The surface this binder covers on its target, a TusA family sulfurtransferase, is a helix and the loop leading into it, plus a nearby methionine. Proline, leucine, isoleucine and phenylalanine give the patch a greasy character, with arginines and a glutamate farther along the helix.

The target sequence: MNAAVPAASGGGDQTPEEAPEQIAIAACLDLVGTPCPLNFIRTRLALERIPDGAWLQVDLDPGEPLTMVSQGIAADGHGLRQAARNDGSVRLWIRRHGA

The starting design, a helical minibinder of 81 residues: SRNARRARLMIRYLRRQLRKYGESSREGRRMRRALRNLIRALRWAPEEEIPVERVRELIEAMGMPLSARLFEEALRAAERQ

Computed backbone of the complex, before any changes:
Amino acid sequence: MNAAVPAASGGGDQTPEEAPEQIAIAACLDLVGTPCPLNFIRTRLALERIPDGAWLQVDLDPGEPLTMVSQGIAADGHGLRQAARNDGSVRLWIRRHGA
Amino acid sequence: SRNARRARLMIRYLRRQLRKYGESSREGRRMRRALRNLIRALRWAPEEEIPVERVRELIEAMGMPLSARLFEEALRAAERQ
Repeated sequence: MNAAVPAASGGGDQTPEEAPEQIAIAACLDLVGTPCPLNFIRTRLALERIPDGAWLQVDLDPGEPLTMVSQGIAADGHGLRQAARNDGSVRLWIRRHGA
Repeated sequence: SRNARRARLMIRYLRRQLRKYGESSREGRRMRRALRNLIRALRWAPEEEIPVERVRELIEAMGMPLSARLFEEALRAAERQ
């Protein structure tokens, strides 16, 4: 799955204040293969359906899809974290507007 | 529904425009991309019961001014039907 991230020591680096397991995810979207602008549209509509401060997980193709969605999400004031996946896709965790 | 009919008429206009542009020039490729993006959104929105006007808002939020202009042209063409 997500390979290549060098795990630090077993116990300590599993502490996950910033890891995916510590993010309470309210919804997930698999948008790999979804063309622009549907990837952004679906992401934004999904954010509207989760509570303020909650997190949405989105999988995207790299390149234009990632750029378009990331820029649009940042412009709306949402929080954003990302990680590369071993299949070349990018996983986003988007925190609805908490700012 | 009126929303789905409007979207279909707009898509018909946009597909006619798409046939006018080739891929050999930068401007042609930019136009084709904007047209395809808009067509995708207009096909998808009625299936999800999203008003066509919402598509305009979403395109504007994405910073796609060429697609926004094409939206207005397509809407005007659809209203003449």

Every structure and binding effect described here is a computer prediction, with no measurement behind it.

At the start, the binder's second helix sets N37 against target P37, R40 against target P35, C36 and L38, and W44 across target L38, I41, R42 and L45. From its third helix, R54 forms a salt bridge with target E48, L58 lies on target I41 and R44, and M62 meets target P37, F40 and M68. Each trial makes a change to the running best, which is replaced only when a variant ranks better.

M62L ranks far worse than the starting design. The binder's methionine reaches target P37, F40 and M68, but with leucine the complex cannot be modelled reliably. Both residues are hydrophobic, so shape may be the issue: leucine is shorter, branched and less adaptable.

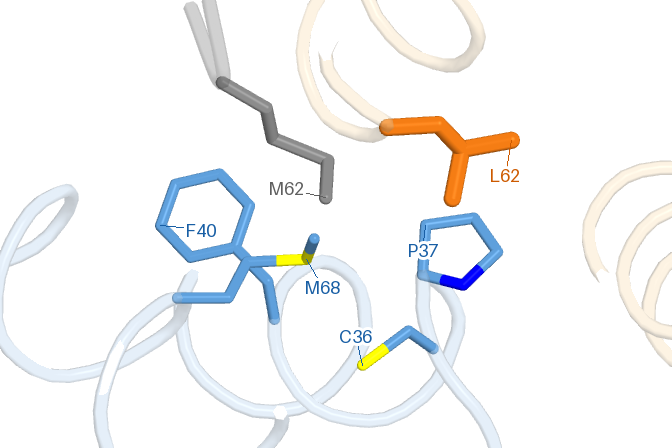
M62L overlaid on the earlier pose near target C36, P37, F40 and M68, with the old side chain gray, the new one orange and target residues blue. Only one of the repeated predictions is pictured each time, with dashes for its possible hydrogen bonds; a bond that most other predictions lack is treated as absent in the text.

A41H is predicted to impair binding. This alanine on the binder's second helix only grazes target P37, L38 and I41, and the histidine variant has no dependable placement. A polar ring is plausibly a poor match for such nonpolar neighbors.

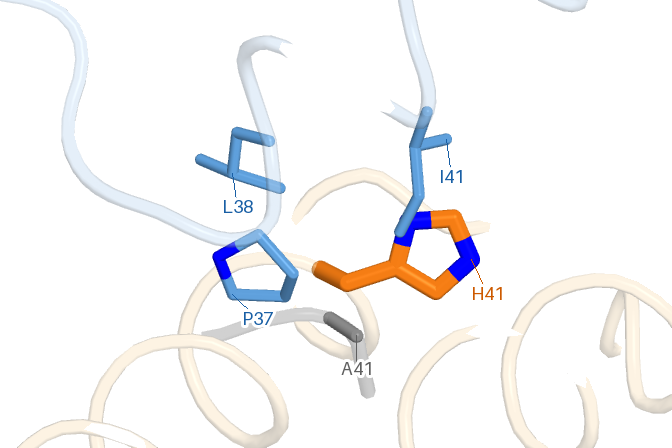
A41H overlaid on the earlier pose, with target P37, L38 and I41.

I50K gives a poorer predicted binder. The isoleucine, in the loop between the binder's second and third helices, brushes target L45. Lysine leaves the docking uncertain, perhaps because it brings a charge to a hydrophobic spot near the target's arginines.

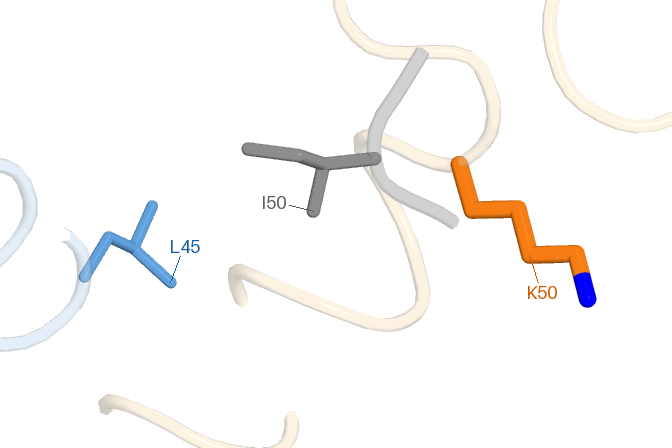
I50K overlaid on the earlier pose beside target L45.

M62Y is expected to enhance affinity and becomes the running best. Tyrosine keeps the methionine's partners, target P37, F40 and M68, so any gain presumably lies in how it meets them. A flat aromatic ring offers a broad face to proline and phenylalanine, and also pairs well with methionine sulfur.

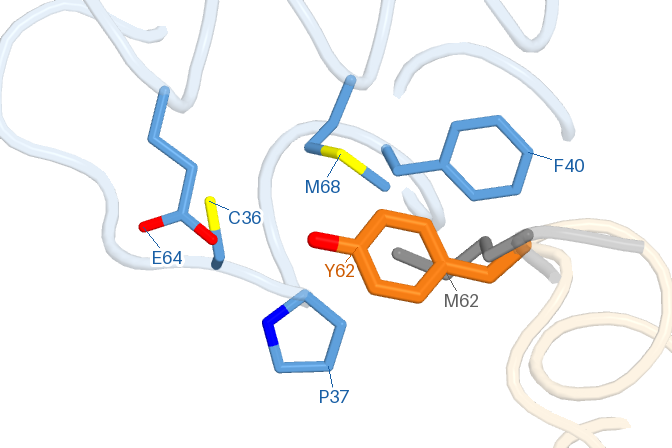
M62Y among target C36, P37, F40, E64 and M68.

L58Q ranks worse than the M62Y design. Glutamine still rests on target I41, R44 and L45, and adds a hydrogen bond to that arginine. Elsewhere, the bond to the target's C36 backbone passes from binder R40 to binder N37. The added hydrogen bond apparently does not repay the cost of putting an amide on hydrophobic surface.

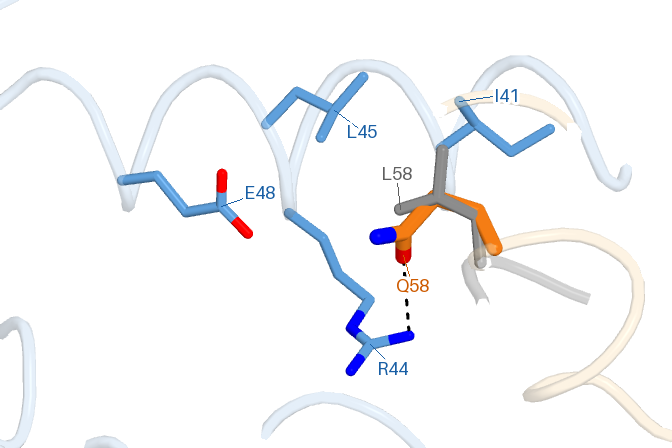
L58Q with target I41, R44, L45 and E48.

A41I is expected to reduce affinity. Isoleucine makes fuller contact with target P37, L38 and I41 than alanine does, but binder R40 loses its hydrogen bond to the target's C36 backbone. Branching close to the main chain makes isoleucine awkward in a helix, and it may nudge its neighbors out of position.

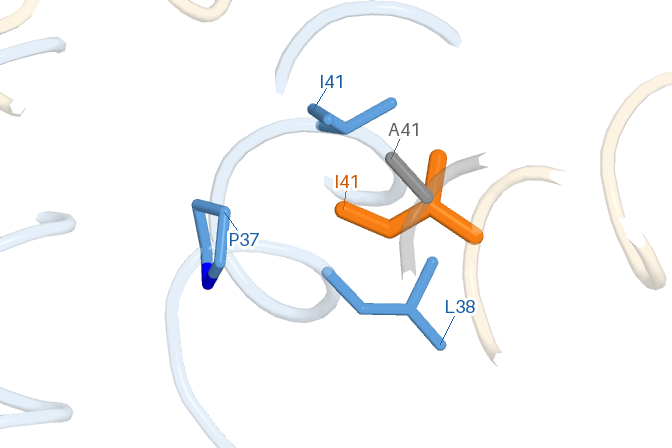
A41I facing target P37, L38 and I41.

With R40G, predicted binding weakens. The arginine lies along target P35 and L38 and bonds to the C36 backbone, whereas glycine keeps only a faint touch on L38. Binder N37 takes over the backbone bond, but that seems too little to replace a long side chain. Glycine may also loosen the helix.

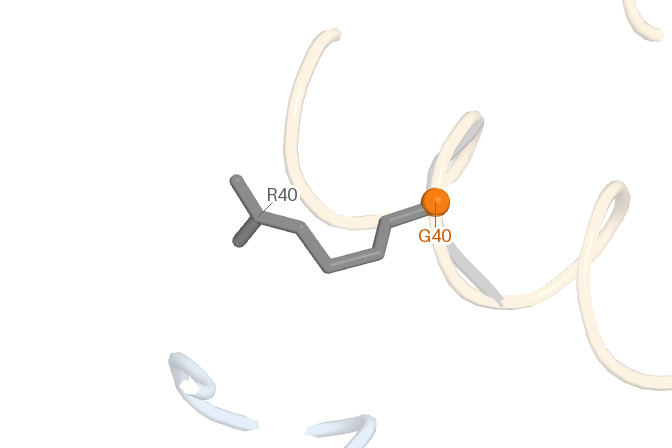
R40G with the old binder overlaid on the new pose and no target residue close enough to draw.

Y62F ranks far worse. Removing just the hydroxyl from the ring that covers target P37, F40 and M68 leaves no trustworthy model of the complex. This suggests that the polar tip matters on an aromatic residue here, although methionine manages without one. The tyrosine shows no hydrogen bond to the target, so the contacts do not explain the drop.

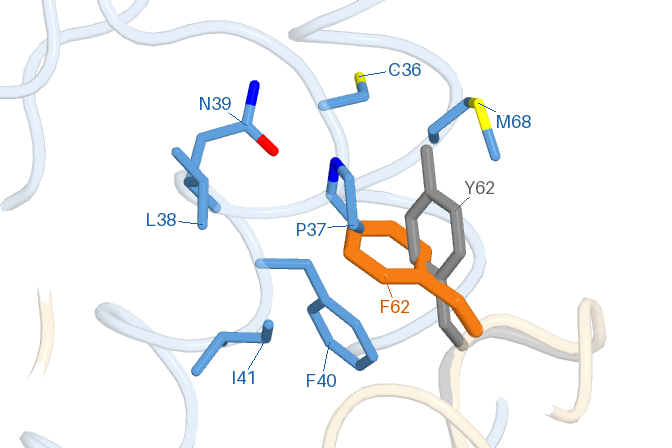
Y62F with target C36, P37, L38, N39, F40, I41 and M68.

R54Q is predicted to impair binding severely. The binder's arginine forms a salt bridge with target E48, and with glutamine the binder finds no clear position. Glutamine can make hydrogen bonds but is shorter and neutral, which points to charge and reach as the useful properties.

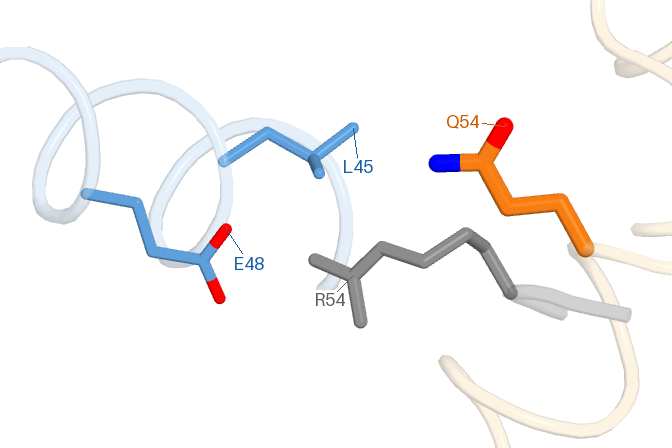
R54Q near target L45 and E48.

I50F makes a much poorer predicted binder. In the running best, the isoleucine sits against target L45, and swapping in phenylalanine leaves the binding mode unresolved. Since lysine also ranks worse here, the loop seems to favor a compact hydrocarbon over either a charge or a large ring.

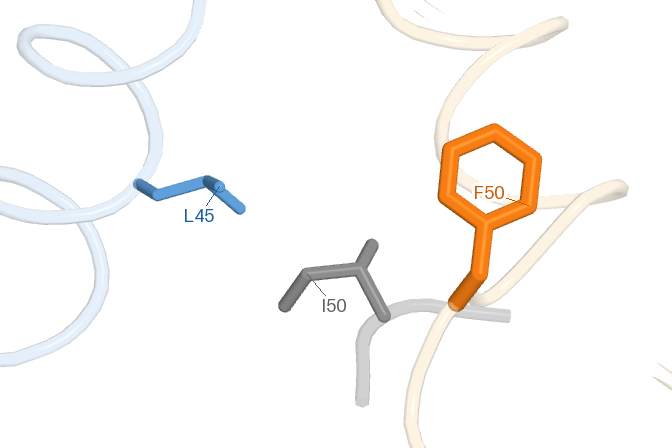
I50F overlaid on the earlier pose next to target L45.

R54Y is expected to reduce affinity sharply. Tyrosine cannot form the salt bridge to target E48, and no convincing complex emerges. With a neutral amide and an aromatic ring both faring badly, the missing positive charge is the simplest shared explanation.

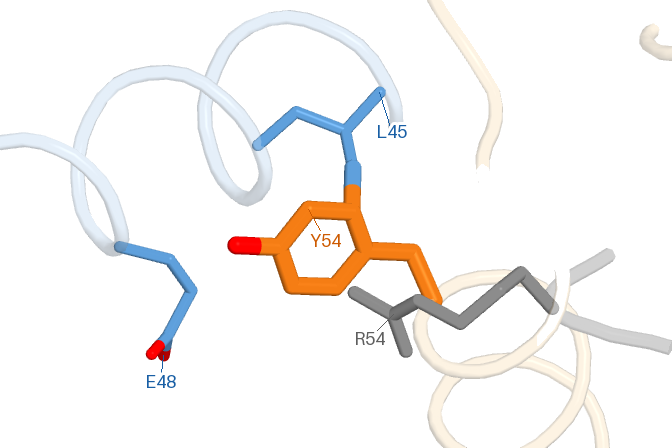
R54Y near target L45 and E48.

L58Y ranks worse. The ring keeps target I41 and R44 but trades L45 for F40. Binder R40 loses its bond to the target's C36 backbone, while binder E48 gains a salt bridge with target R49. The bulkier residue appears to reseat the binder, and leucine looks a better fit than either replacement tried.

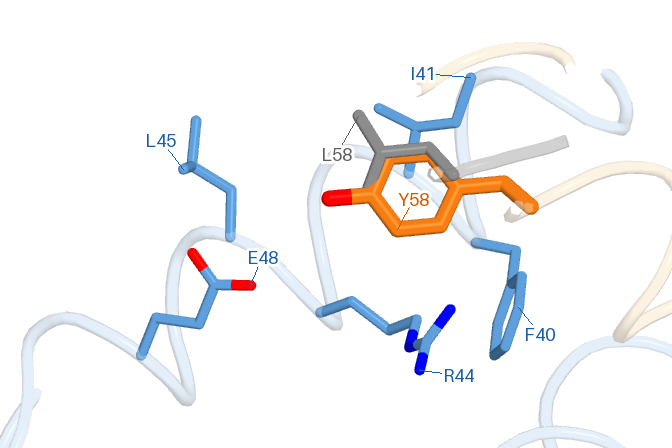
L58Y with target F40, I41, R44, L45 and E48.

A41L is predicted to improve binding, and it joins M62Y in the running best. Leucine settles against target L38 and I41, which alanine only skims. The contacts with the target's loop also rearrange: binder N37 moves from P37 to P35 and bonds to the C36 backbone, while binder R40 switches its bond to the G33 backbone. Leucine suits a helix better than isoleucine does, and the benefit could come from its own packing or from this new arrangement.

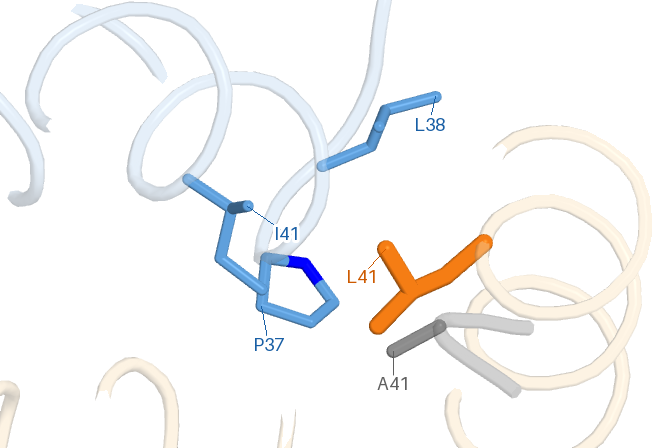
A41L facing target P37, L38 and I41.

G63M ranks far worse than the new running best. The glycine, in the loop just after binder Y62, has no lasting contact with the target, yet methionine leaves the complex poorly defined. Glycine can adopt backbone angles that strain other residues, so it may be needed to end the helix and position the tyrosine.

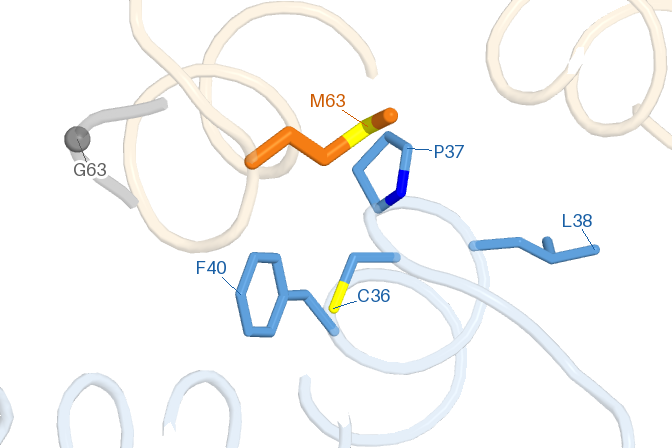
G63M overlaid on the earlier pose near target C36, P37, L38 and F40.

For R6I, the prediction is much weaker binding. This arginine on the binder's first helix makes no persistent contact with the target, and the variant cannot be placed with confidence. The contacts offer no explanation, though an effect on the binder's own fold is possible.

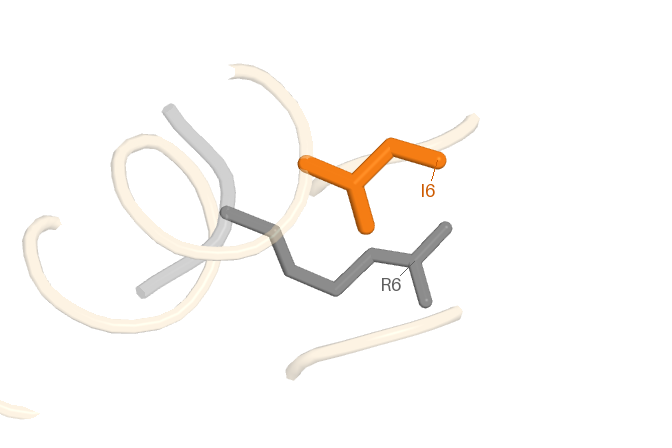
R6I, with no target residue close enough to draw.

P51D yields a poorer predicted binder. Neither residue engages the target from this binder loop position, but other contacts disappear: binder R40 lets go of the target's G33 backbone, W44 of target I41, and M64 of target C36. Proline's rigidity may help hold the binder's helices in register.

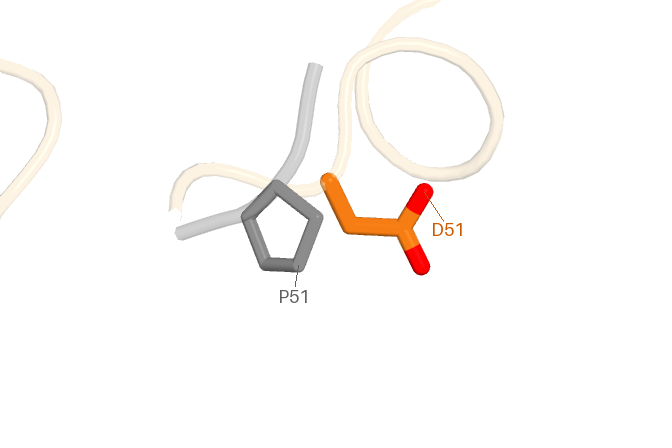
P51D with the old binder overlaid on the new pose and no target residue close enough to draw.

P46L ranks better and is carried forward alongside M62Y and A41L. At the end of the binder's second helix, neither proline nor leucine keeps in touch with the target, and the only interface difference is that binder W44 leaves target I41. That does not account for the gain. Leucine might let the end of the helix settle more favorably.

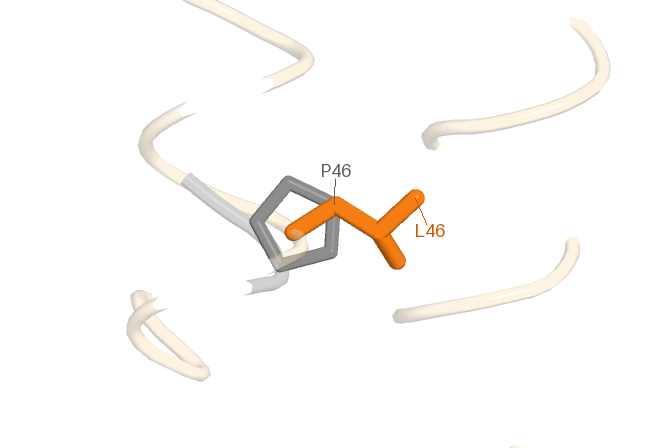
P46L, with no target residue close enough to draw.

L41A, which restores the original alanine, is expected to enhance affinity, making M62Y+P46L the running best. Alanine keeps target L38 and gives up I41. Binder R54 gains contact with target L45, while binder M64 withdraws from target C36 and P37. The backbone bonds that arrived with leucine remain. Leucine ranks above alanine before P46L and below it afterward, so the preferred size here appears to depend on the rest of the binder.

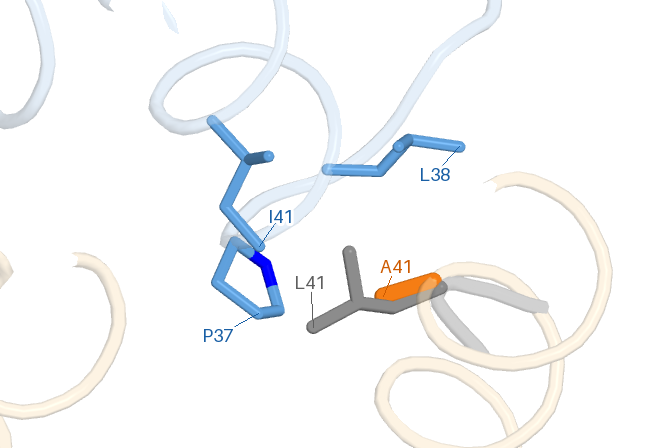
L41A facing target P37, L38 and I41.

A41I, now on the M62Y+P46L background, ranks far worse. Isoleucine meets target I41 in place of L38. Binder W44 and M64 regain some packing, but binder N37 loses target P35 and the C36 backbone, and binder R40 loses the G33 backbone. On both backgrounds, isoleucine costs hydrogen bonding to the target's loop, which likely outweighs the added hydrophobic contact.

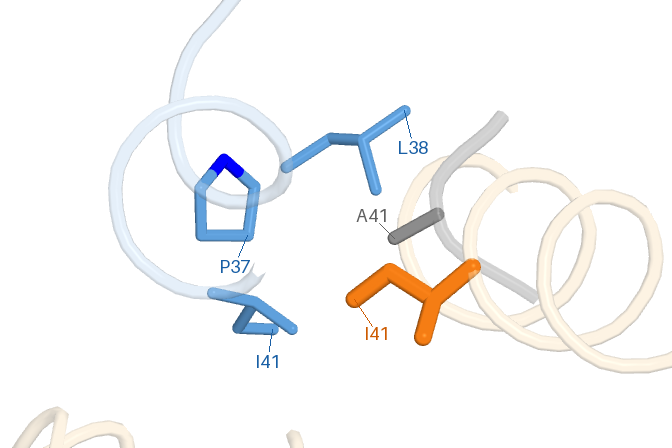
A41I on the M62Y+P46L background, with target P37, L38 and I41.

The best design overall is M62Y+P46L, which ranks far better than the start and has a confidently predicted interface.

Its sequence: SRNARRARLMIRYLRRQLRKYGESSREGRRMRRALRNLIRALRWALEEEIPVERVRELIEAYGMPLSARLFEEALRAAERQ

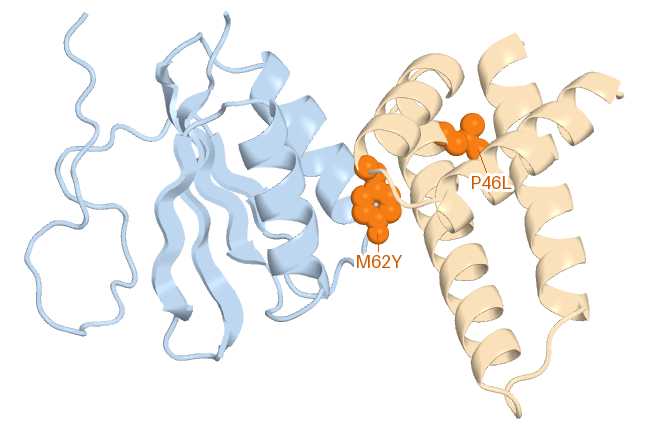
The whole final complex, with the target pale blue, the binder pale orange and the side chains that differ from the start as orange spheres.

For this target, the predictions favor hydrophobic cover along the helix, with polar anchors at either end. Tyrosine is the preferred residue at binder position 62, over target C36, P37, F40 and M68. Binder L58 and I59 cover target I41, and a compact aliphatic residue at binder position 50 meets target L45. Binder W44 spans target L38, R42 and L45 and M64 touches target M68, though neither these nor I59 is tested by a change.

At one end, binder N37 and the long side chain of R40 bond to the backbone of the target's loop. At the other, target E48 favors a positive partner at binder position 54. Binder position 41 does best with alanine once L46 is present. Away from direct contact, the models prefer to keep the binder's R6, P51 and G63.

The changes to avoid, by these predictions, are leucine or phenylalanine at binder position 62, neutral residues at 54, glycine at 40, isoleucine or histidine at 41, and polar or bulky aromatic residues at 50 and 58. An extra contact counts for little if it unsettles those already in place.